Client: My target is bS6, a protein of the small ribosomal subunit, from PVC group bacteria. The site is a face of its strands and the nearby loops.

Target: MNKYEALIIFREDLKDTDWETAVAAVESEIQRLDGSVSSTTRLGKREFARPLQKQLSGHYGLMAFELAGDKVAPLLARLKLDERVFRVQVVTAPPVPSAPLAPKQEMAKVEEEEEEDDGVSE

Starting minibinder, 94 residues: SEFARRLRNFLEIGDMVNKLQGREIMYAAYLSPDSPALQRLEAFLEELKARYEEIERAGPEREENLPSEAEYRSLMERHEAVLREAEEEIARRQ

In silico complex, binder last:
Amino acid sequence: MNKYEALIIFREDLKDTDWETAVAAVESEIQRLDGSVSSTTRLGKREFARPLQKQLSGHYGLMAFELAGDKVAPLLARLKLDERVFRVQVVTAPPVPSAPLAPKQEMAKVEEEEEEDDGVSE
Amino acid sequence: SEFARRLRNFLEIGDMVNKLQGREIMYAAYLSPDSPALQRLEAFLEELKARYEEIERAGPEREENLPSEAEYRSLMERHEAVLREAEEEIARRQ
């Protein structure tokens, strides 16, 4: 079992009400391959630097998970079949504590600006 | 041919921008916002993105607007360096 992080980009026209279902489908595929998901973070809609198939943006999610190394290629192949999933970038997680640190700036209270990232200014 | 090679390099720069953006997002979970490594990665991402957009506006179908081999290699080296610096800082925090 290795630790991975996946940046999962859902297609631009995915409705906010469908996001949770799309994430659950990805998590189910990891579980089907005997992996386990440690965390899932919703990062919101972001523009691509390079337009892909006439799409200019996508809905980004960051998923930390454990999976056997020989199951990564099958996982990516299965995710390509999900029409909601536009792109997946999987990397080996850095050798750090098992969970990302909460921002120490939580004592500084600047963390919720990212929550309302719906394409308003910024 | 020179054109085909330069066009491939341009397309790879586009892919690199998207992948580097993804790496920035991932590393931000482990590094503070004032991390020098993260700031260098962000600065390079902005530079790479601007360069890609410049070529796209100028017209990538013209060989003279495509990145030279030397420029492409320099960008690849800098890309690898910003990733390495970020991962080294993350490993140091362990």

Consultant: The structures and binding changes here all come from a model's assessment of each variant's interface, not from measurement. Binder helix 1 makes most of the contacts, helped by helices 2 and 3. Each candidate is made from the current lead and compared with it.

Client: What does M26E do?

Consultant: It comes out far behind in the prediction. M26, on helix 1, rests against target A6, L7, L62, Q89 and V91. Glutamate yields no reliable pose, probably because a charge is costly to bury on this largely hydrophobic patch.

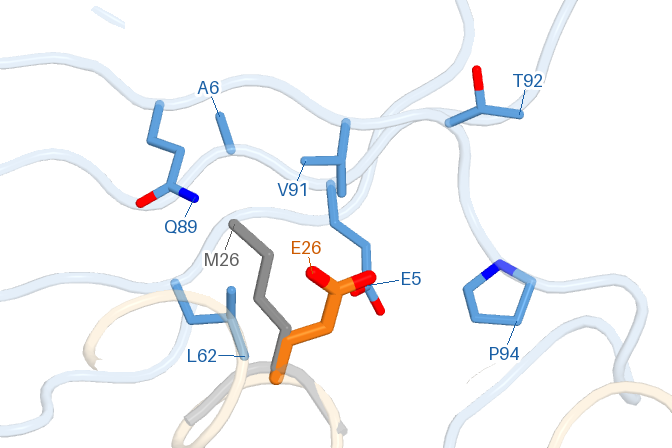
M26E near target L62, Q89 and V91, with the old side chain gray, the new one orange and target residues blue. Dashes in these pictures mark polar contacts in a single prediction; the text follows the consensus of the predictions, so the two can differ.

Client: And G14Q with A29Y?

Consultant: The pair is expected to reduce affinity. On helix 1, G14 grazes target R50, and A29 grazes target P100 and L101. The larger side chains may crowd the interface, but their placement is uncertain and neither can be singled out.

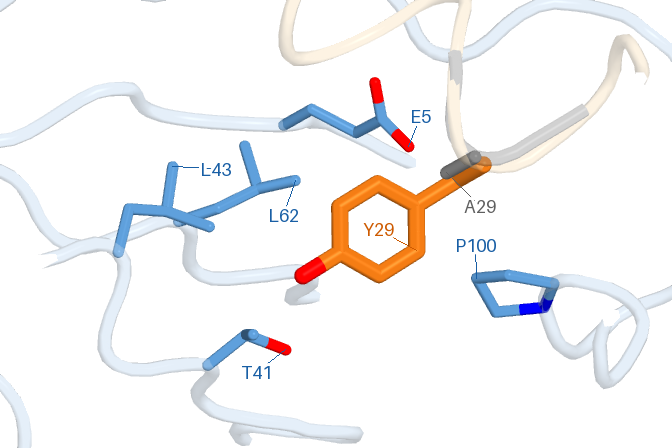
A29Y near target E5, L43 and L62.

Client: What about D15E with K19F?

Consultant: This candidate comes out ahead in the prediction and becomes the current lead. On helix 1, D15 scarcely reaches target R50 and R87, whereas the longer E15 forms salt bridges with both, despite nearby target E113. F19 keeps lysine's backbone hydrogen bond to target Q89 and adds packing against Q89 and A108. As the binder shifts, its R23 bonds to Q89 and its Y27 and Y30 meet target P95, though its I25 leaves target L7. Either mutation could supply the gain.

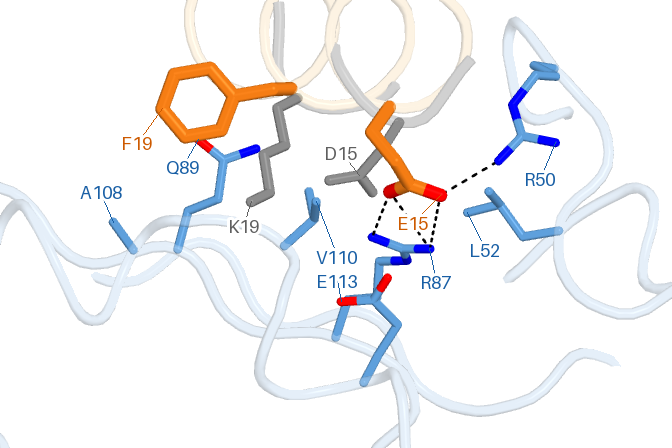
D15E and K19F near target R50, R87 and Q89.

Client: How do V17T and Y30I fare?

Consultant: They fall far behind in the prediction, with no dependable pose. In helix 1 of the current lead, V17 touches target A49 and Y30 lies against target P94 and P95. Added polarity or the loss of a ring that suits prolines could be responsible.

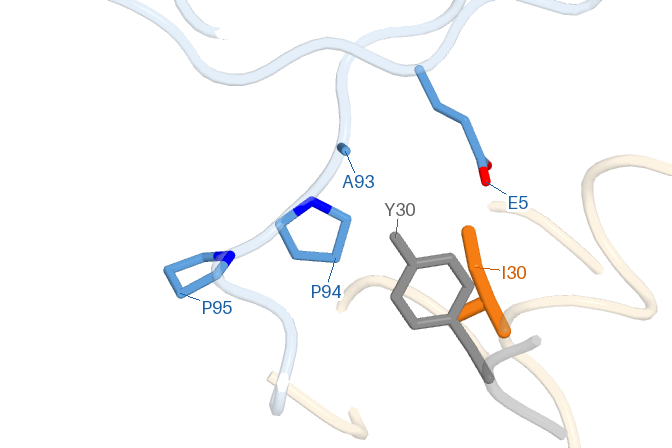
Y30I near target E5, P94 and P95.

Client: What happens with R84F?

Consultant: Predicted affinity drops. R84, on helix 3, has no consistent partner, while phenylalanine reaches target P97. That added contact does not explain the loss.

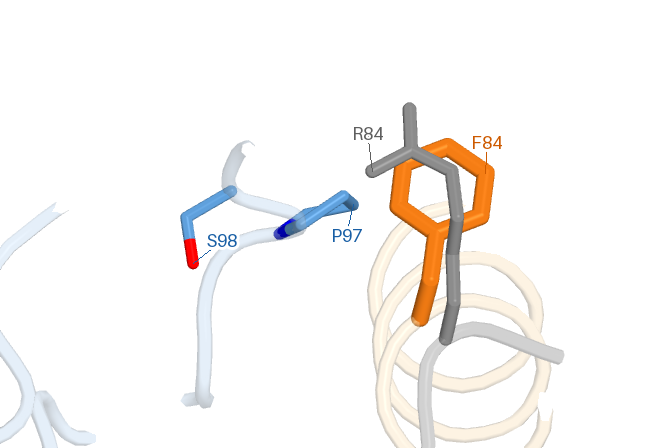
R84F near target P97 and S98.

Client: And I25F?

Consultant: It is expected to reduce affinity sharply. I25, on helix 1, sits against target Y60, and phenylalanine leaves the binder without a convincing placement. The ring is probably the wrong size or shape for this space.

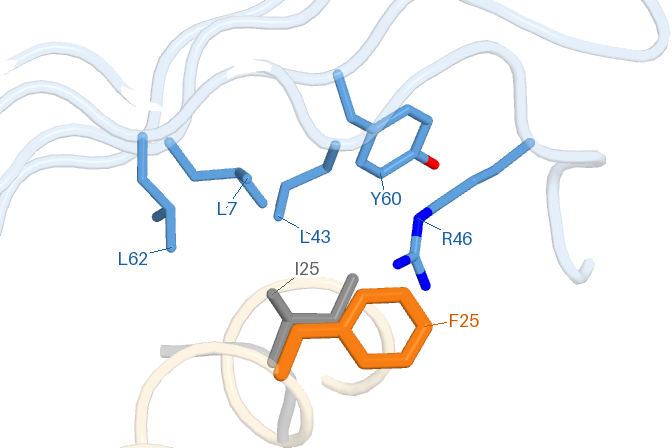
I25F near target L7, Y60 and L62.

Client: What of E15R, Y52D and Q94I together?

Consultant: They come out behind in the prediction. Binder position 15 loses its salt bridges to target R50 and R87, a plausible cause. On helix 2, D52 trades tyrosine's hydrogen bond to R50 for a salt bridge, while the binder's terminal residue still touches target P94. The pose shifts, separating binder E88 from target P97.

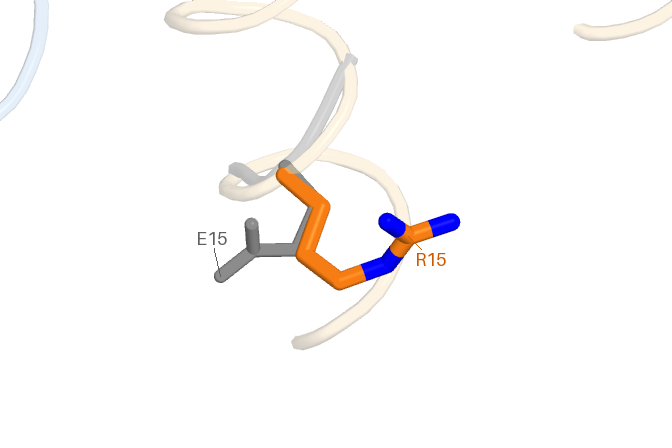
E15R, with no target residue close enough to draw.

Client: How about R84V with E87V?

Consultant: A large loss of affinity is expected, and no trustworthy pose emerges. Both are on helix 3, where only E87 of the two steadily touches the target, along P95, V96 and P97. Valine may be too short to replace it.

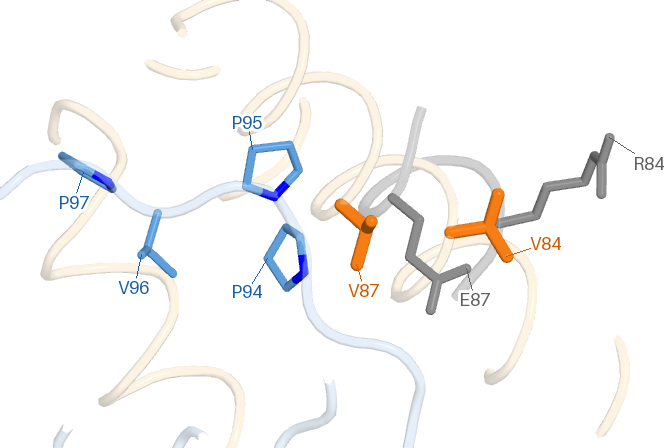
R84V and E87V near target P95, V96 and P97.

Client: And L11R with D15 restored by E15D?

Consultant: That candidate lands behind in the prediction. On helix 1, L11 touches target D118, whereas R11 lies near the like charge of target R50. In the shifted pose, D15 bridges to R50 but not target R87. Repulsion and shorter reach may both contribute.

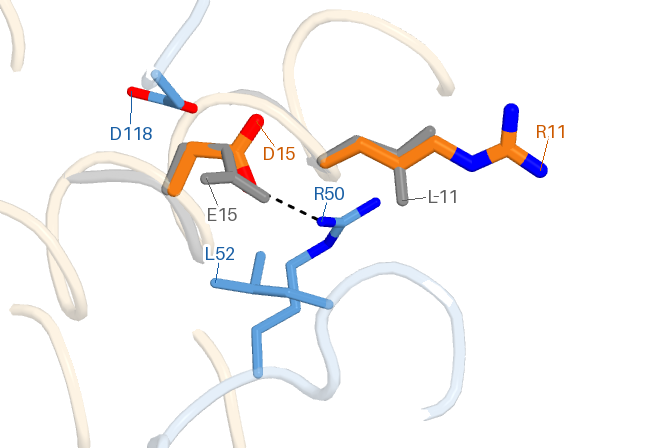
L11R and E15D near target R50, L52 and D118.

Client: What does N18W do?

Consultant: It is expected to reduce affinity. N18, on helix 1, hydrogen-bonds to the target backbone at A49 and R50. Tryptophan gives that up for wider packing, including target I9, F48 and F86. The binder shifts, losing its R23 bond to target Q89 and its helix 3 contacts with target P97, so the bulk seems to cost more than it brings.

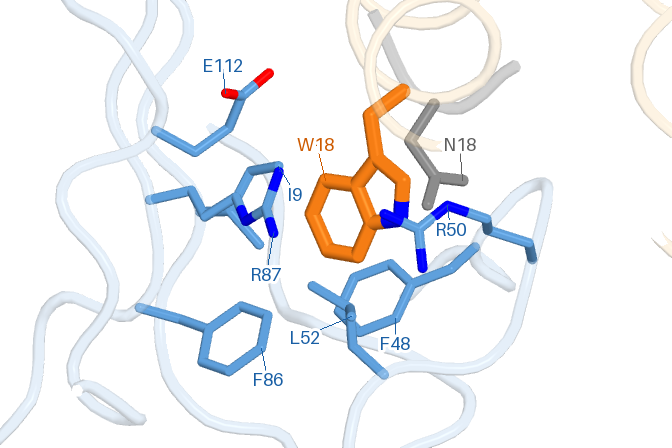
N18W near target I9, F48, R50 and F86.

Client: What about L7F, E15R and Y52W?

Consultant: Together they come out far behind in the prediction, with no settled pose. In the current lead, helix 1's L7 only brushes target V120, while binder E15 and Y52 both engage target R50. Reversing the charge at 15 is a likely cause, though it is not isolated.

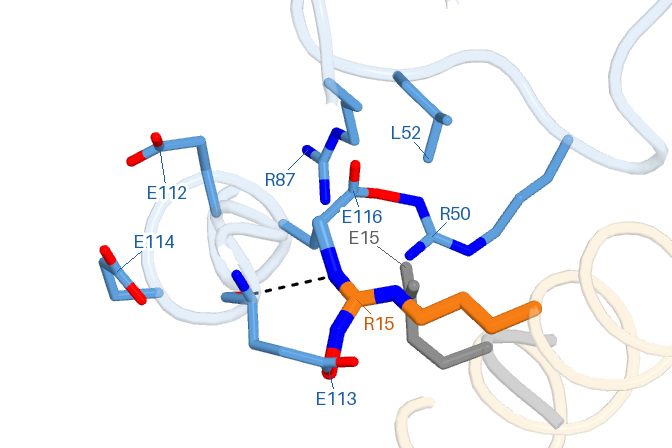
E15R near target R50, R87 and E113.

Client: And A29R?

Consultant: It is expected to enhance affinity and joins the current lead. Alanine has no steady partner, but arginine reaches from helix 1 to form a salt bridge with target E5 and lie against target L62. Its long stem and positive tip appear to suit that pairing.

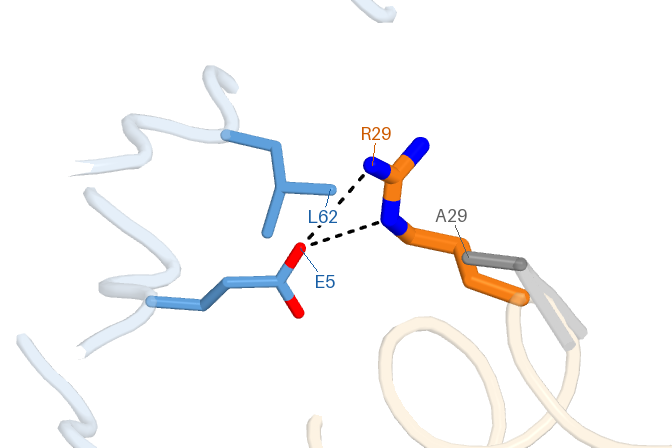
A29R near target E5 and L62.

Client: How do N18Y and Q21L fare?

Consultant: They trail far behind in the prediction, and the pose becomes uncertain. On helix 1, N18 and Q21 hydrogen-bond to the target backbone at R50 and A49, respectively. Removing both amides probably loosens the hold on that loop.

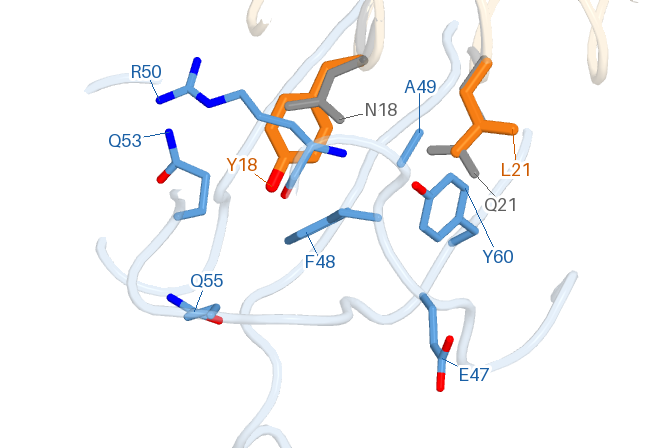
N18Y and Q21L near target F48, A49 and R50.

Client: What about Y30Q with E56Y?

Consultant: Predicted affinity falls steeply, with no reliable placement. Binder Y30 bonds to target E5 and covers P94 and P95, whereas E56, on helix 2, has no lasting contact. Losing the ring is the likelier cause.

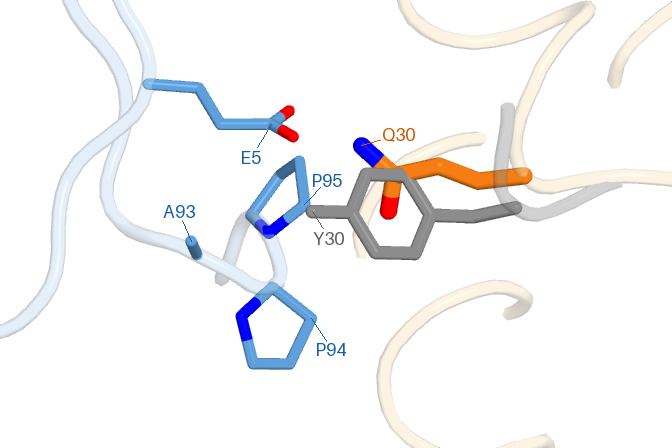
Y30Q near target E5, P94 and P95.

Client: And K49Y?

Consultant: It comes out far behind in the prediction. K49, on helix 2, touches target A49, but tyrosine meets target R50 instead. The binder shifts and its N18 loses the bond to R50's backbone, which may explain part of the drop.

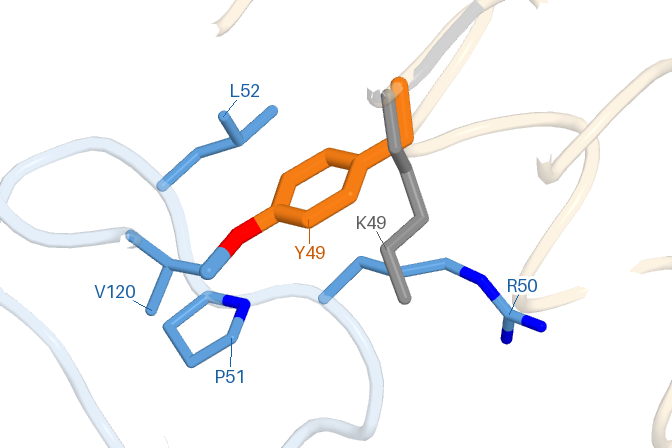
K49Y near target R50, P51 and L52.

Client: What do L11E, N18D and Y52W do together?

Consultant: They are expected to enhance affinity greatly, making this the current lead. D18 exchanges asparagine's bond to the backbone of target R50 for a salt bridge, and touches target L52. W52 rests on R50 as tyrosine does, while position 11 still lacks a steady partner. The pose shifts: binder G14's backbone bonds to R50 and binder Q21 meets target F48, though Y30 loses its packing against target E5. A better fit around R50 plausibly helps, but no single mutation can take the credit.

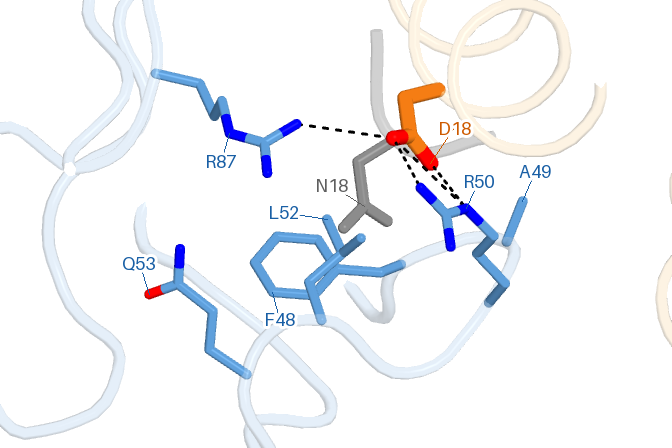
N18D near target R50, L52 and R87.

Client: How about F19L with Q21D?

Consultant: They come out about level in the prediction, so the current lead stays. L19 keeps the backbone bond to target Q89 without the ring's packing. D21 holds target A49 but loses E47 and F48. New contacts in the shifted pose, binder D18 with Q89 and binder I25 with target R46, may compensate.

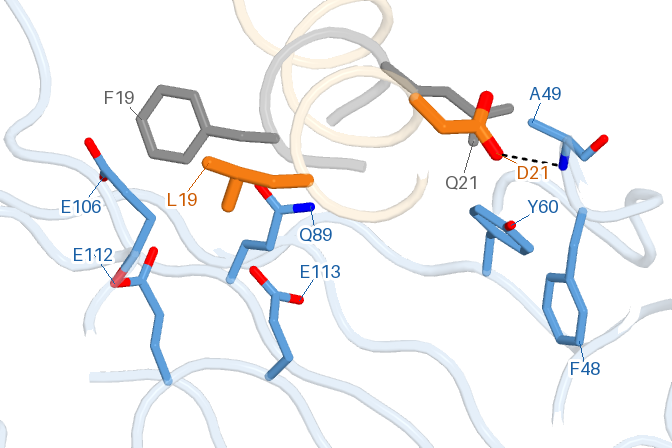
F19L and Q21D near target F48, A49 and Q89.

Client: And R23W?

Consultant: It is expected to reduce affinity greatly. R23, on helix 1, bonds to target Q89 and touches V91. Tryptophan keeps both and adds target L7 and L62, but in a different pose, suggesting that it disrupts the wider arrangement.

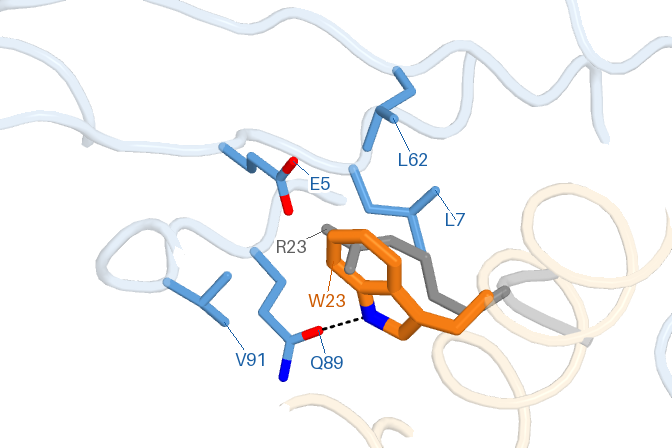
R23W near target L7, L62, Q89 and V91.

Client: What of D18A, Y30L and E87R?

Consultant: This candidate ends up far behind in the prediction. A18 loses the salt bridge to target R50, and L30 loses tyrosine's contacts with target E5, P94 and P95. The binder docks differently, with its A18 at target F48 and Y60, and its residue 87 leaving target V96 and P97 to bridge with E5. The new contacts apparently cannot replace the old.

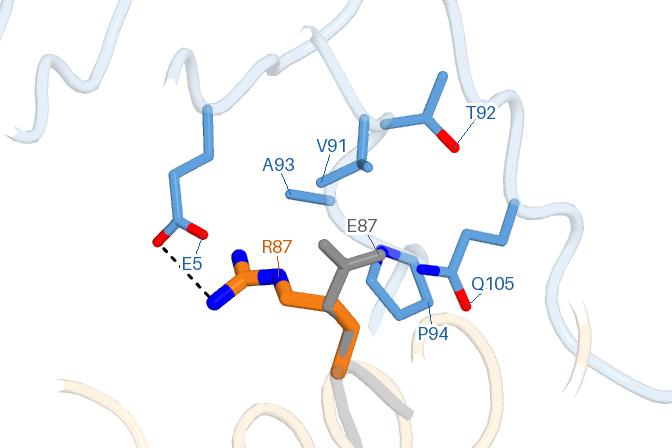
E87R near target E5, V91 and P94.

Client: Which design is best overall?

Consultant: The one carrying L11E, D15E, N18D, K19F, A29R and Y52W. It comes out far ahead of the start in the prediction, with a confidently modelled interface.

Its sequence: SEFARRLRNFEEIGEMVDFLQGREIMYARYLSPDSPALQRLEAFLEELKARWEEIERAGPEREENLPSEAEYRSLMERHEAVLREAEEEIARRQ

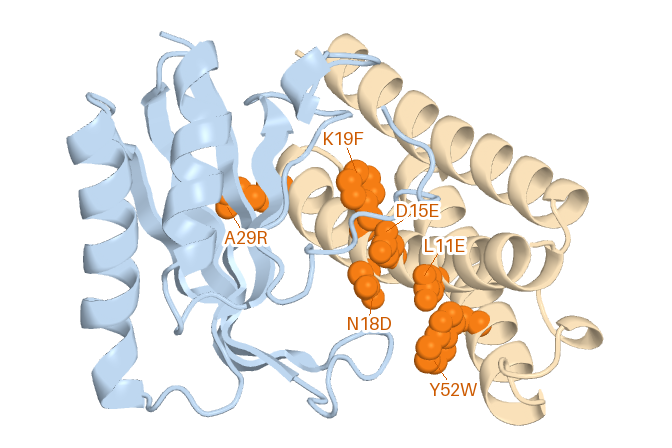
The final complex, with the target pale blue, the binder pale orange and mutated side chains as orange spheres.

Client: So what does this target want from a binder?

Consultant: The predictions favor a helix with nonpolar I25 and M26 on the strands around target L7, Y60 and V91. On one side, they favor binder D18 and an aromatic residue at 52 against target R50, with a polar residue at 21 bonding to the nearby backbone. Glutamate at 15 belongs to an improving pair, though its salt bridges do not persist in the final interface. Elsewhere, they favor binder R23 at target Q89, R29 at target E5, and Y30 and E87 along the target's proline-rich loop.

They disfavor a negative charge at binder position 26 and aromatic replacements at 18, 23, 25, 49 or 84. Combinations that put arginine at 15 or remove Y30 also fall behind.